# Changing a nanobody against a Sutcliffiella DUF3992 protein

Our target was a DUF3992 domain-containing protein from Sutcliffiella, possibly just one domain of it. The site lay mostly along beta strands, which offered backbone for hydrogen bonding alongside several aromatic side chains.

Here is the target sequence: MSVVTWCFEKEREKVTDSFSGHFSLGCGEENVVLWESNKSVAVCTLSVFLAESCGEGVTVQVVDRKGCVETFTVTTNNTRSRTFKNVKEIRVTCEPGLQSFFCYGRYCCDVHYFI

And here is the starting nanobody: EVQLQASGGGFVQPGGSLRLSCAASGYLSSLKYVGWFRQAPGKEREFVSAIKLDSSGTTYYADSVKGRFTISRDNSKNTVYLQMNSLRAEDTATYYCAPMGGVYPSSSGDFDDYWGQGTQVTVSS

This is the structural model for those sequences.
Amino acid sequence: MSVVTWCFEKEREKVTDSFSGHFSLGCGEENVVLWESNKSVAVCTLSVFLAESCGEGVTVQVVDRKGCVETFTVTTNNTRSRTFKNVKEIRVTCEPGLQSFFCYGRYCCDVHYFI
Amino acid sequence: EVQLQASGGGFVQPGGSLRLSCAASGYLSSLKYVGWFRQAPGKEREFVSAIKLDSSGTTYYADSVKGRFTISRDNSKNTVYLQMNSLRAEDTATYYCAPMGGVYPSSSGDFDDYWGQGTQVTVSS
Repeated sequence: MSVVTWCFEKEREKVTDSFSGHFSLGCGEENVVLWESNKSVAVCTLSVFLAESCGEGVTVQVVDRKGCVETFTVTTNNTRSRTFKNVKEIRVTCEPGLQSFFCYGRYCCDVHYFI
Repeated sequence: EVQLQASGGGFVQPGGSLRLSCAASGYLSSLKYVGWFRQAPGKEREFVSAIKLDSSGTTYYADSVKGRFTISRDNSKNTVYLQMNSLRAEDTATYYCAPMGGVYPSSSGDFDDYWGQGTQVTVSS
């Protein structure tokens, strides 16, 4: 007598979205949230363009669901793009300086996640 | 949600003056800053001036306009103004006013929501 065991696979819907916007921050403003996910994020490709800054540029902080933070800097008139996993939120800090009164730029985040 | 509408553009000779208006649909005081930006054909949009909407009223100017442009507000008219004096050909652009001091998400990549329409300023002899 043989026994057949059935495995039931669950299907999860994949969603690909793009989120974008502008930011403008006062010199020295820290940890301002650019974007926050209310869902698990499998992959996020983030691009940040900086048009104007007060000093060295902006520091981008990418926070994952475990609270780990990865950072990178974007300098004036440059775009930096990086891919991250398990992103919970993205923050930006406008580094202080005397070149201008504001950090001003744009962001775009291409996100792949399951519903 | 407070929306901003720029107006008051026109044609002017070099050395002339214009005053632009940025009218708010709601209370200006609900915003942290209002800023003026401009874009000439074929160029990137650039910052011109900003005013902080708290009791300090601190003003900011791009170096290219400092001493020639003055930003101000009139709370009774719910409006921010940009007085432009000693105009030059390089000031020719579409001028936009927008809220500043935060993060402004775009709707499906449509950045027109943030900028709105503009007002054209043309400086030529």

All structures and binding outcomes were computational estimates, with nothing measured experimentally. Numbering runs sequentially along each chain, without an antibody scheme.

In the starting model, the nanobody's CDR3 loop ran along target S20, H22 and S24, while CDR1 reached target E29 and F102. Each step made one change to the parent sequence, meaning the best design up to that point.

## Step 1: P105S

With P105S, in CDR3, predicted binding was reduced. Proline had only grazed target S20, G21 and Y107. Serine made a hydrogen bond to Y107, but binder F111 lost its packing against target R106. Proline restricts the backbone, so its value may have been in shaping the loop.

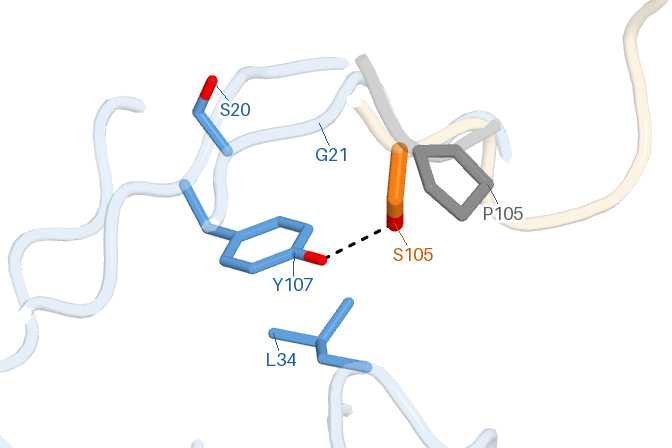
P105S is shown with target S20, G21, L34 and Y107, with the old side chain gray, the new one orange and target residues blue. Here and below, any dashes link polar atoms that lie close in one sampled model; the text goes by what most predictions agree on, which may be fewer bonds.

## Step 2: G102V

Computed binding went down sharply with G102V in CDR3. The backbone hydrogen bond to target S24 survived, although binder F111 came away from target S20. Those contacts hardly explain so large a drop; perhaps branched valine strained a conformation that glycine adopted easily.

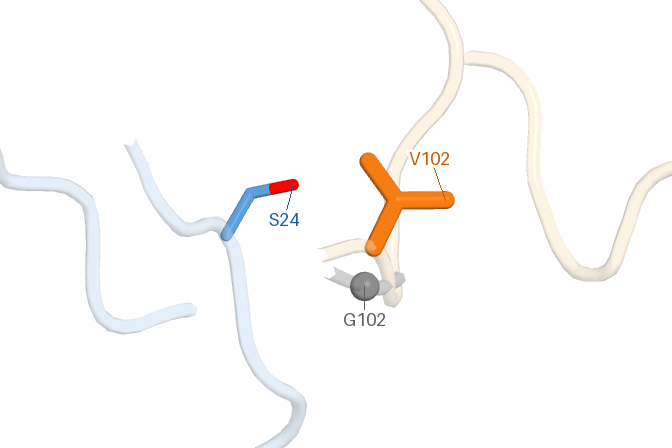
G102V is shown beside target S24.

## Step 3: Y114R

The CDR3 change Y114R was computed to be unfavorable. Tyrosine had rested against target H22, whereas arginine scarcely reached it, and binder F111 lost its packing on target S20. A flexible, charged chain was probably a poorer partner for the histidine ring.

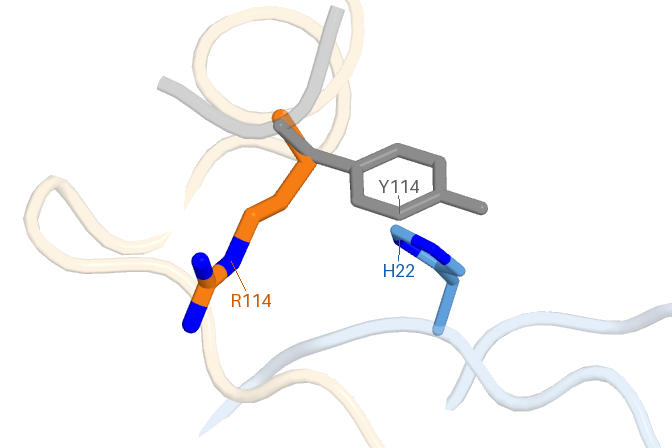
Y114R appears next to target H22.

## Step 4: P105H

P105H had a negative predicted effect. Like serine, histidine replaced proline's light contacts with a hydrogen bond to target Y107. Meanwhile, binder V103 stopped packing against Y107, and binder F111 against target G21. Again, the new bond apparently failed to repay the disturbance to the loop.

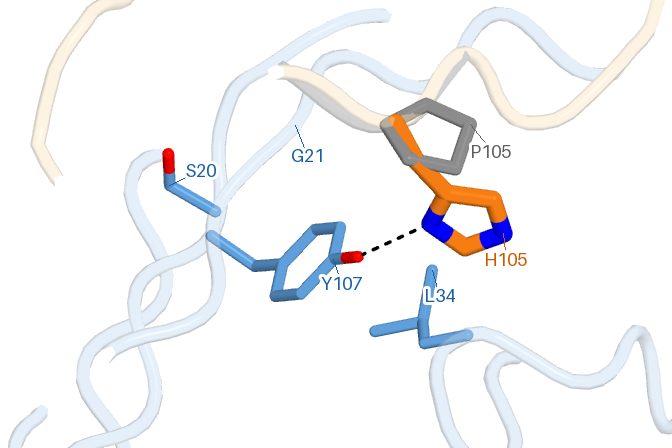
P105H is drawn among target S20, G21, L34 and Y107.

## Step 5: Y33H

Over in CDR1, Y33H reduced predicted binding. Tyrosine had leaned on target F102, but histidine found no lasting contact. Its smaller, more polar ring was likely less suited to that hydrophobic surface.

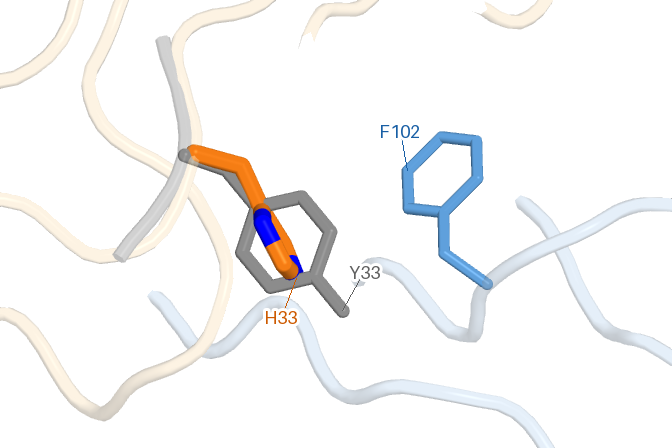
Y33H is shown with target F102.

## Step 6: G109N

Predicted binding was essentially unchanged by G109N in CDR3, so the parent sequence kept glycine. That glycine had only brushed target S20, and asparagine made no consistent contact, suggesting that this side chain had little to do at the interface.

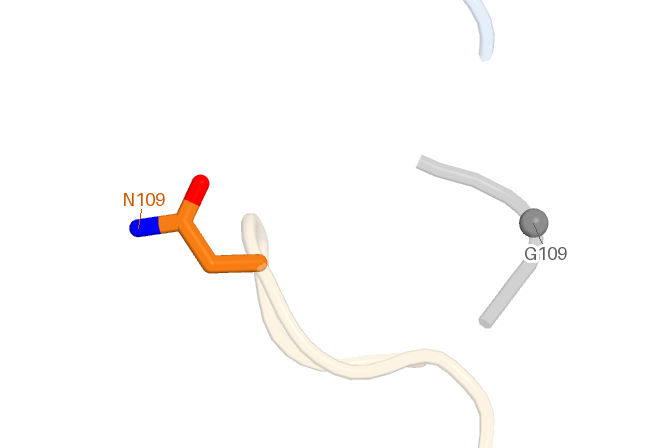
G109N is shown with the old binder overlaid on the new pose and no target residue near enough to draw.

## Step 7: Y33R

Y33R was computed to be strongly unfavorable. Arginine traded packing on target F102 for a salt bridge to target E29. Binder F37 and Y114 gained packing, but binder M100 and G101 each lost an interaction with target S24, as did F111 with target S20. The charge pair may have shifted the nanobody at the expense of CDR3.

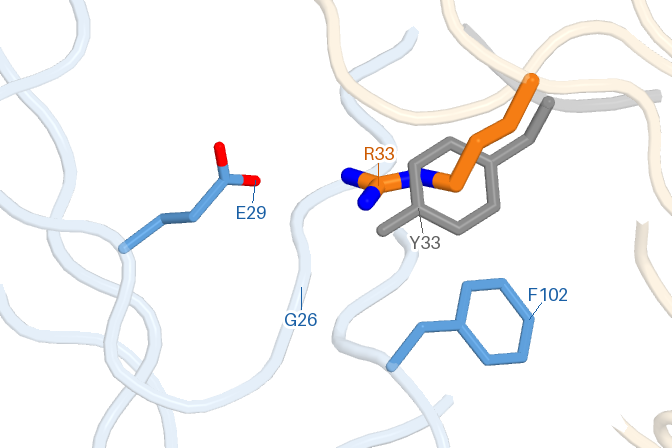
Y33R appears with target G26, E29 and F102.

## Step 8: P105F

With P105F, computed binding fell steeply. Phenylalanine packed against target F19, where proline had made only glancing contacts nearby. Extra hydrophobic contact, it seems, could not replace proline's constraint on the backbone.

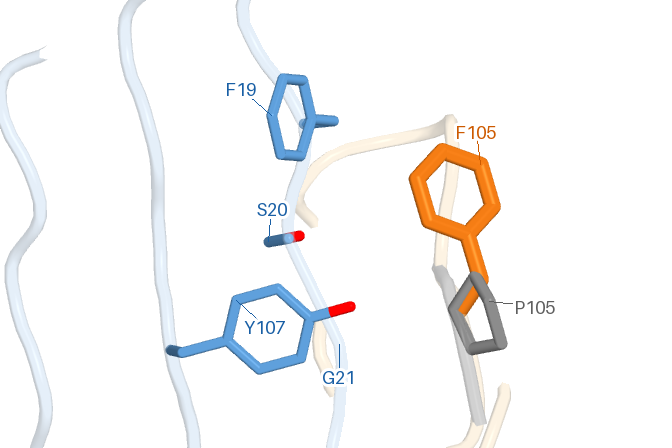
P105F is drawn with target F19, S20, G21 and Y107.

## Step 9: M100H

The predicted effect of M100H, in CDR3, was strongly negative. Methionine had lain against both target S24 and F102; with histidine, the complex could not be placed reliably. We can only infer that a flexible, nonpolar chain fitted there better than a polar ring.

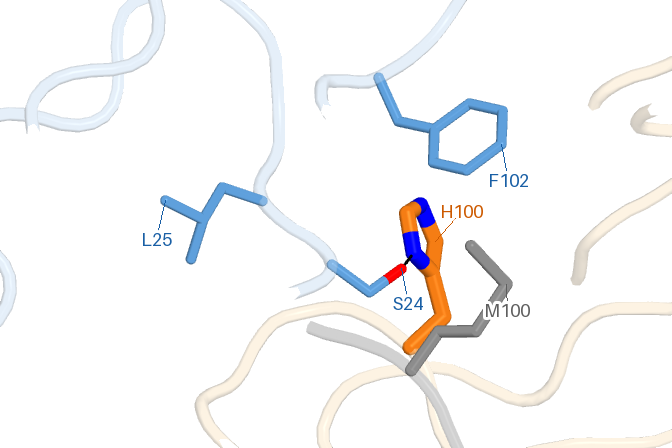
M100H is shown with target S24, L25 and F102.

## Step 10: S106T

With S106T, in CDR3, predicted binding was improved. Threonine kept serine's backbone hydrogen bond with target S20, added another hydrogen bond to it, and packed against target G21. The backbones of binder S107 and G109 also gained bonds to S20.

Threonine retains a hydroxyl while adding a methyl group, and it favors extended backbones, so it plausibly settled this stretch against the target strand. S106T was carried forward in the parent sequence.

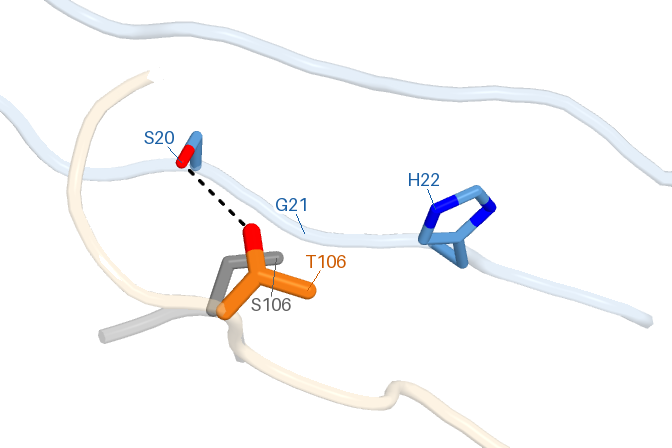
S106T appears alongside target S20, G21 and H22.

## Step 11: G101L

G101L, also in CDR3, greatly reduced predicted binding. Glycine had hydrogen-bonded through its backbone to target S24, while the leucine variant gave no trustworthy arrangement of the complex. So close an approach probably left little room for a bulky side chain.

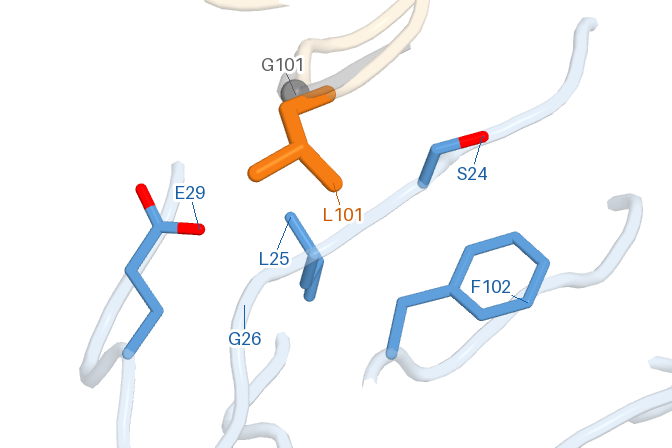
G101L is drawn with target S24, L25, G26, E29 and F102.

## Step 12: Y114W

Computed binding went down with Y114W. Tryptophan, like tyrosine, lay against target H22, but binder F47 lost its packing on target F102, and binder S107 its bond to target S20. Accommodating the larger ring may have nudged the rest of the interface.

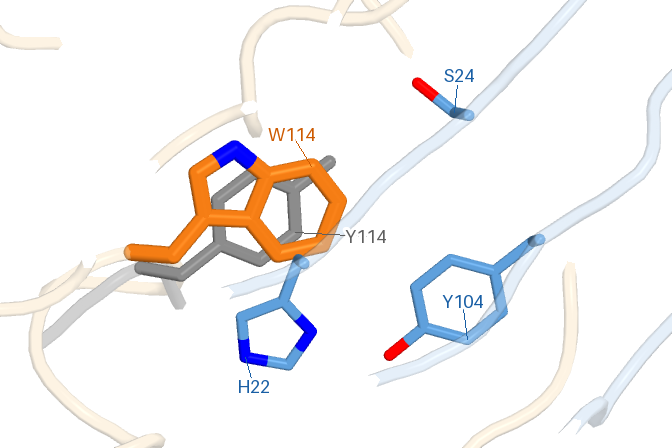
Y114W is shown with target H22, S24 and Y104.

## Step 13: S108V

The CDR3 change S108V was computed to be roughly neutral and was not kept. Serine had skimmed target S18 and S20. Valine packed against target S18 and F19, but binder G109 lost its backbone bond to S20, so gain and loss may have cancelled.

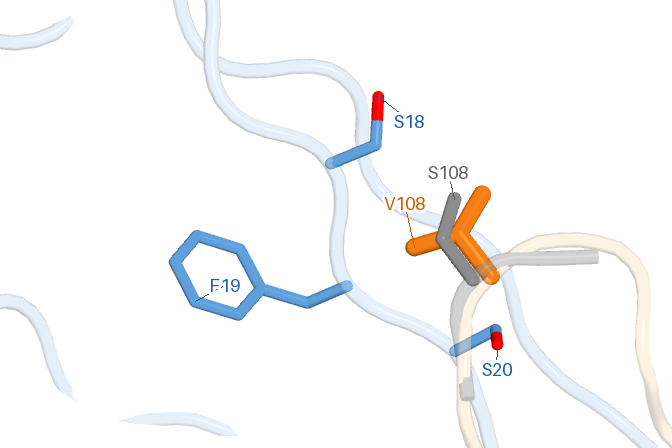
S108V appears beside target S18, F19 and S20.

## Step 14: A50Y

In CDR2, A50Y had a large negative predicted effect. Alanine had sat against target F102, whereas tyrosine merely grazed target F101, and binder S107 lost its bond to target S20. A space suited to a methyl group presumably could not take a ring.

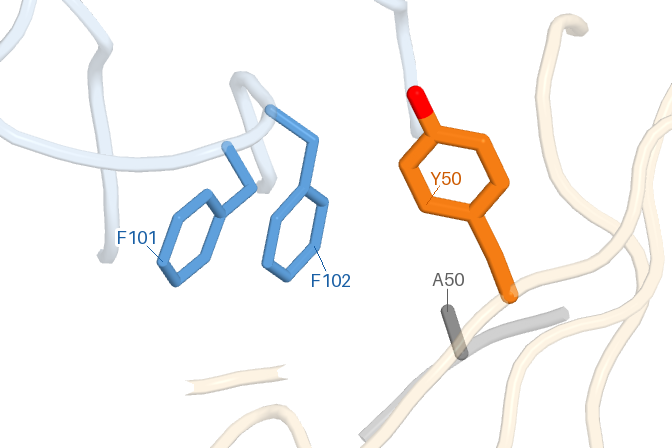
A50Y is drawn with target F101 and F102.

## Step 15: P105L

Predicted binding was reduced by P105L. Leucine made the same faint contacts as proline. Binder F111 gained packing on target Y107, but binder F47 and T106 lost theirs on target F102 and G21, respectively. This again suggested an indirect effect through loop shape.

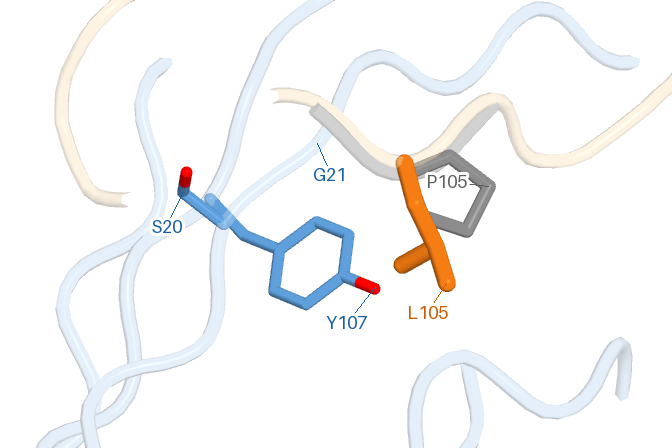
P105L is shown near target S20, G21 and Y107.

## Step 16: Y114T

Y114T sent computed binding far down. Threonine hardly reached target H22, where tyrosine had packed, and binder F111 lost its backbone bond to H22. Binder T106 gained a bond to the backbone of target S20 but left target G21, while binder S107 lost its bond to S20. Of the side chains tried here, tyrosine appeared to have the best reach and shape.

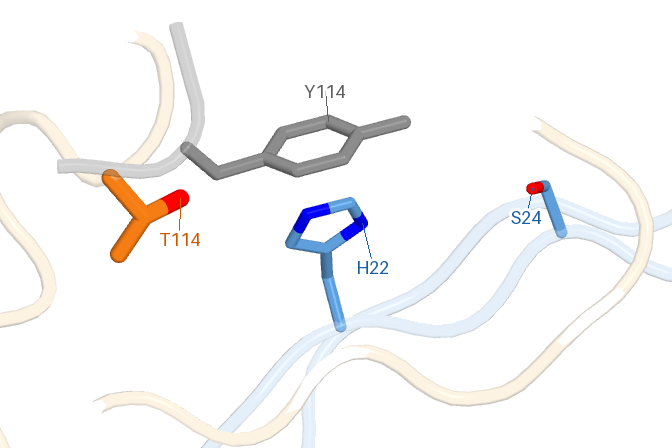
Y114T appears with target H22 and S24.

## Step 17: P105R

P105R was computed to be highly unfavorable. Arginine touched the target as lightly as proline had, yet binder T106 lost its packing on target G21, and binder S107 and G109 their bonds to target S20. Much of what arrived with S106T was undone, perhaps because the loop no longer held its shape.

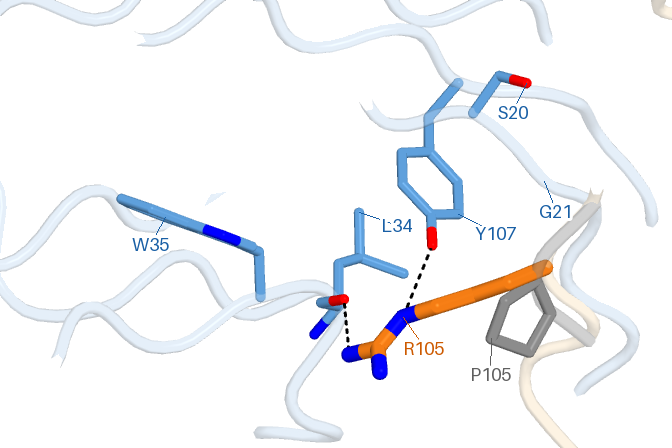
P105R is drawn among target S20, G21, L34, W35 and Y107.

## Step 18: V103A

Computed binding went up with V103A in CDR3, and the change joined the parent sequence. Valine had packed against target L34 and Y107. Alanine kept only L34, while binder Y33 gained a hydrogen bond to target E29. The smaller side chain may have let the nanobody seat more comfortably, though the local contacts alone do not explain the gain.

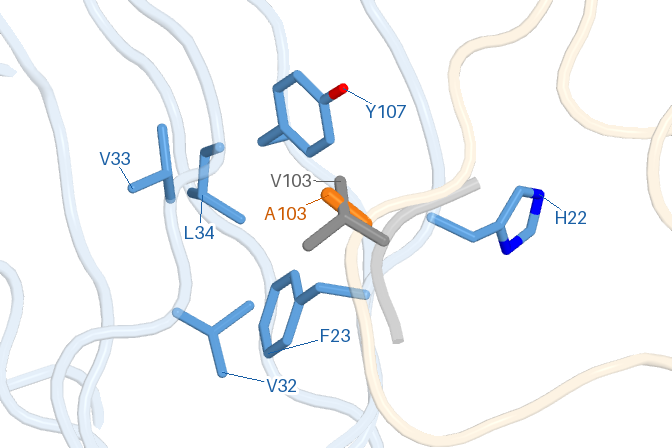
V103A is shown with target H22, F23, V32, V33, L34 and Y107.

## S106T and V103A together

The best design overall carried S106T and V103A. Its predicted binding was greatly improved over the start, and its interface was modelled with confidence.

Here is its sequence: EVQLQASGGGFVQPGGSLRLSCAASGYLSSLKYVGWFRQAPGKEREFVSAIKLDSSGTTYYADSVKGRFTISRDNSKNTVYLQMNSLRAEDTATYYCAPMGGAYPTSSGDFDDYWGQGTQVTVSS

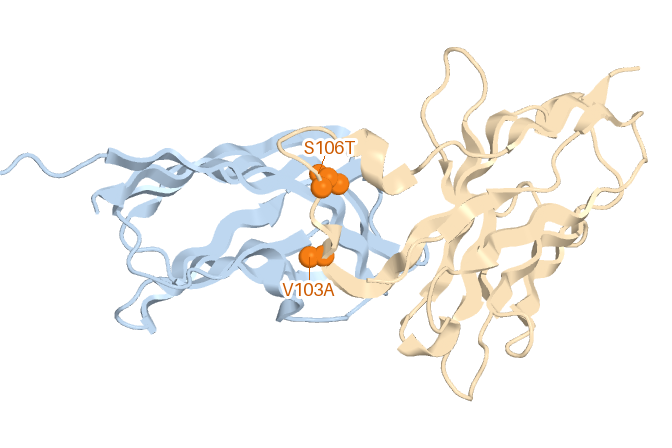
The whole final complex is shown with the target pale blue, the binder pale orange and the side chains changed by S106T and V103A as orange spheres.

So what did this target want from a binder? The predictions favored a CDR3 whose backbone paired with the target strand: binder G101 and G102 with S24, Y104 with H22, and T106 with S20. Along that loop they preferred glycine at 101 and 102, a small alanine at 103, proline at 105 and threonine at 106.

Around target F102, they favored binder tyrosine at 33, alanine at 50 and flexible, nonpolar methionine at 100; against target H22, tyrosine at 114. Binder F111, the framework aromatics and the salt bridge from binder K32 to target E29 also formed part of the interface, but were never varied. Binder positions 108 and 109 each tolerated the one change tried.

The predictions argued against adding bulk at 50, 101 or 102, replacing the proline, or giving up that tyrosine and methionine packing, even when the new side chain made a hydrogen bond or salt bridge of its own.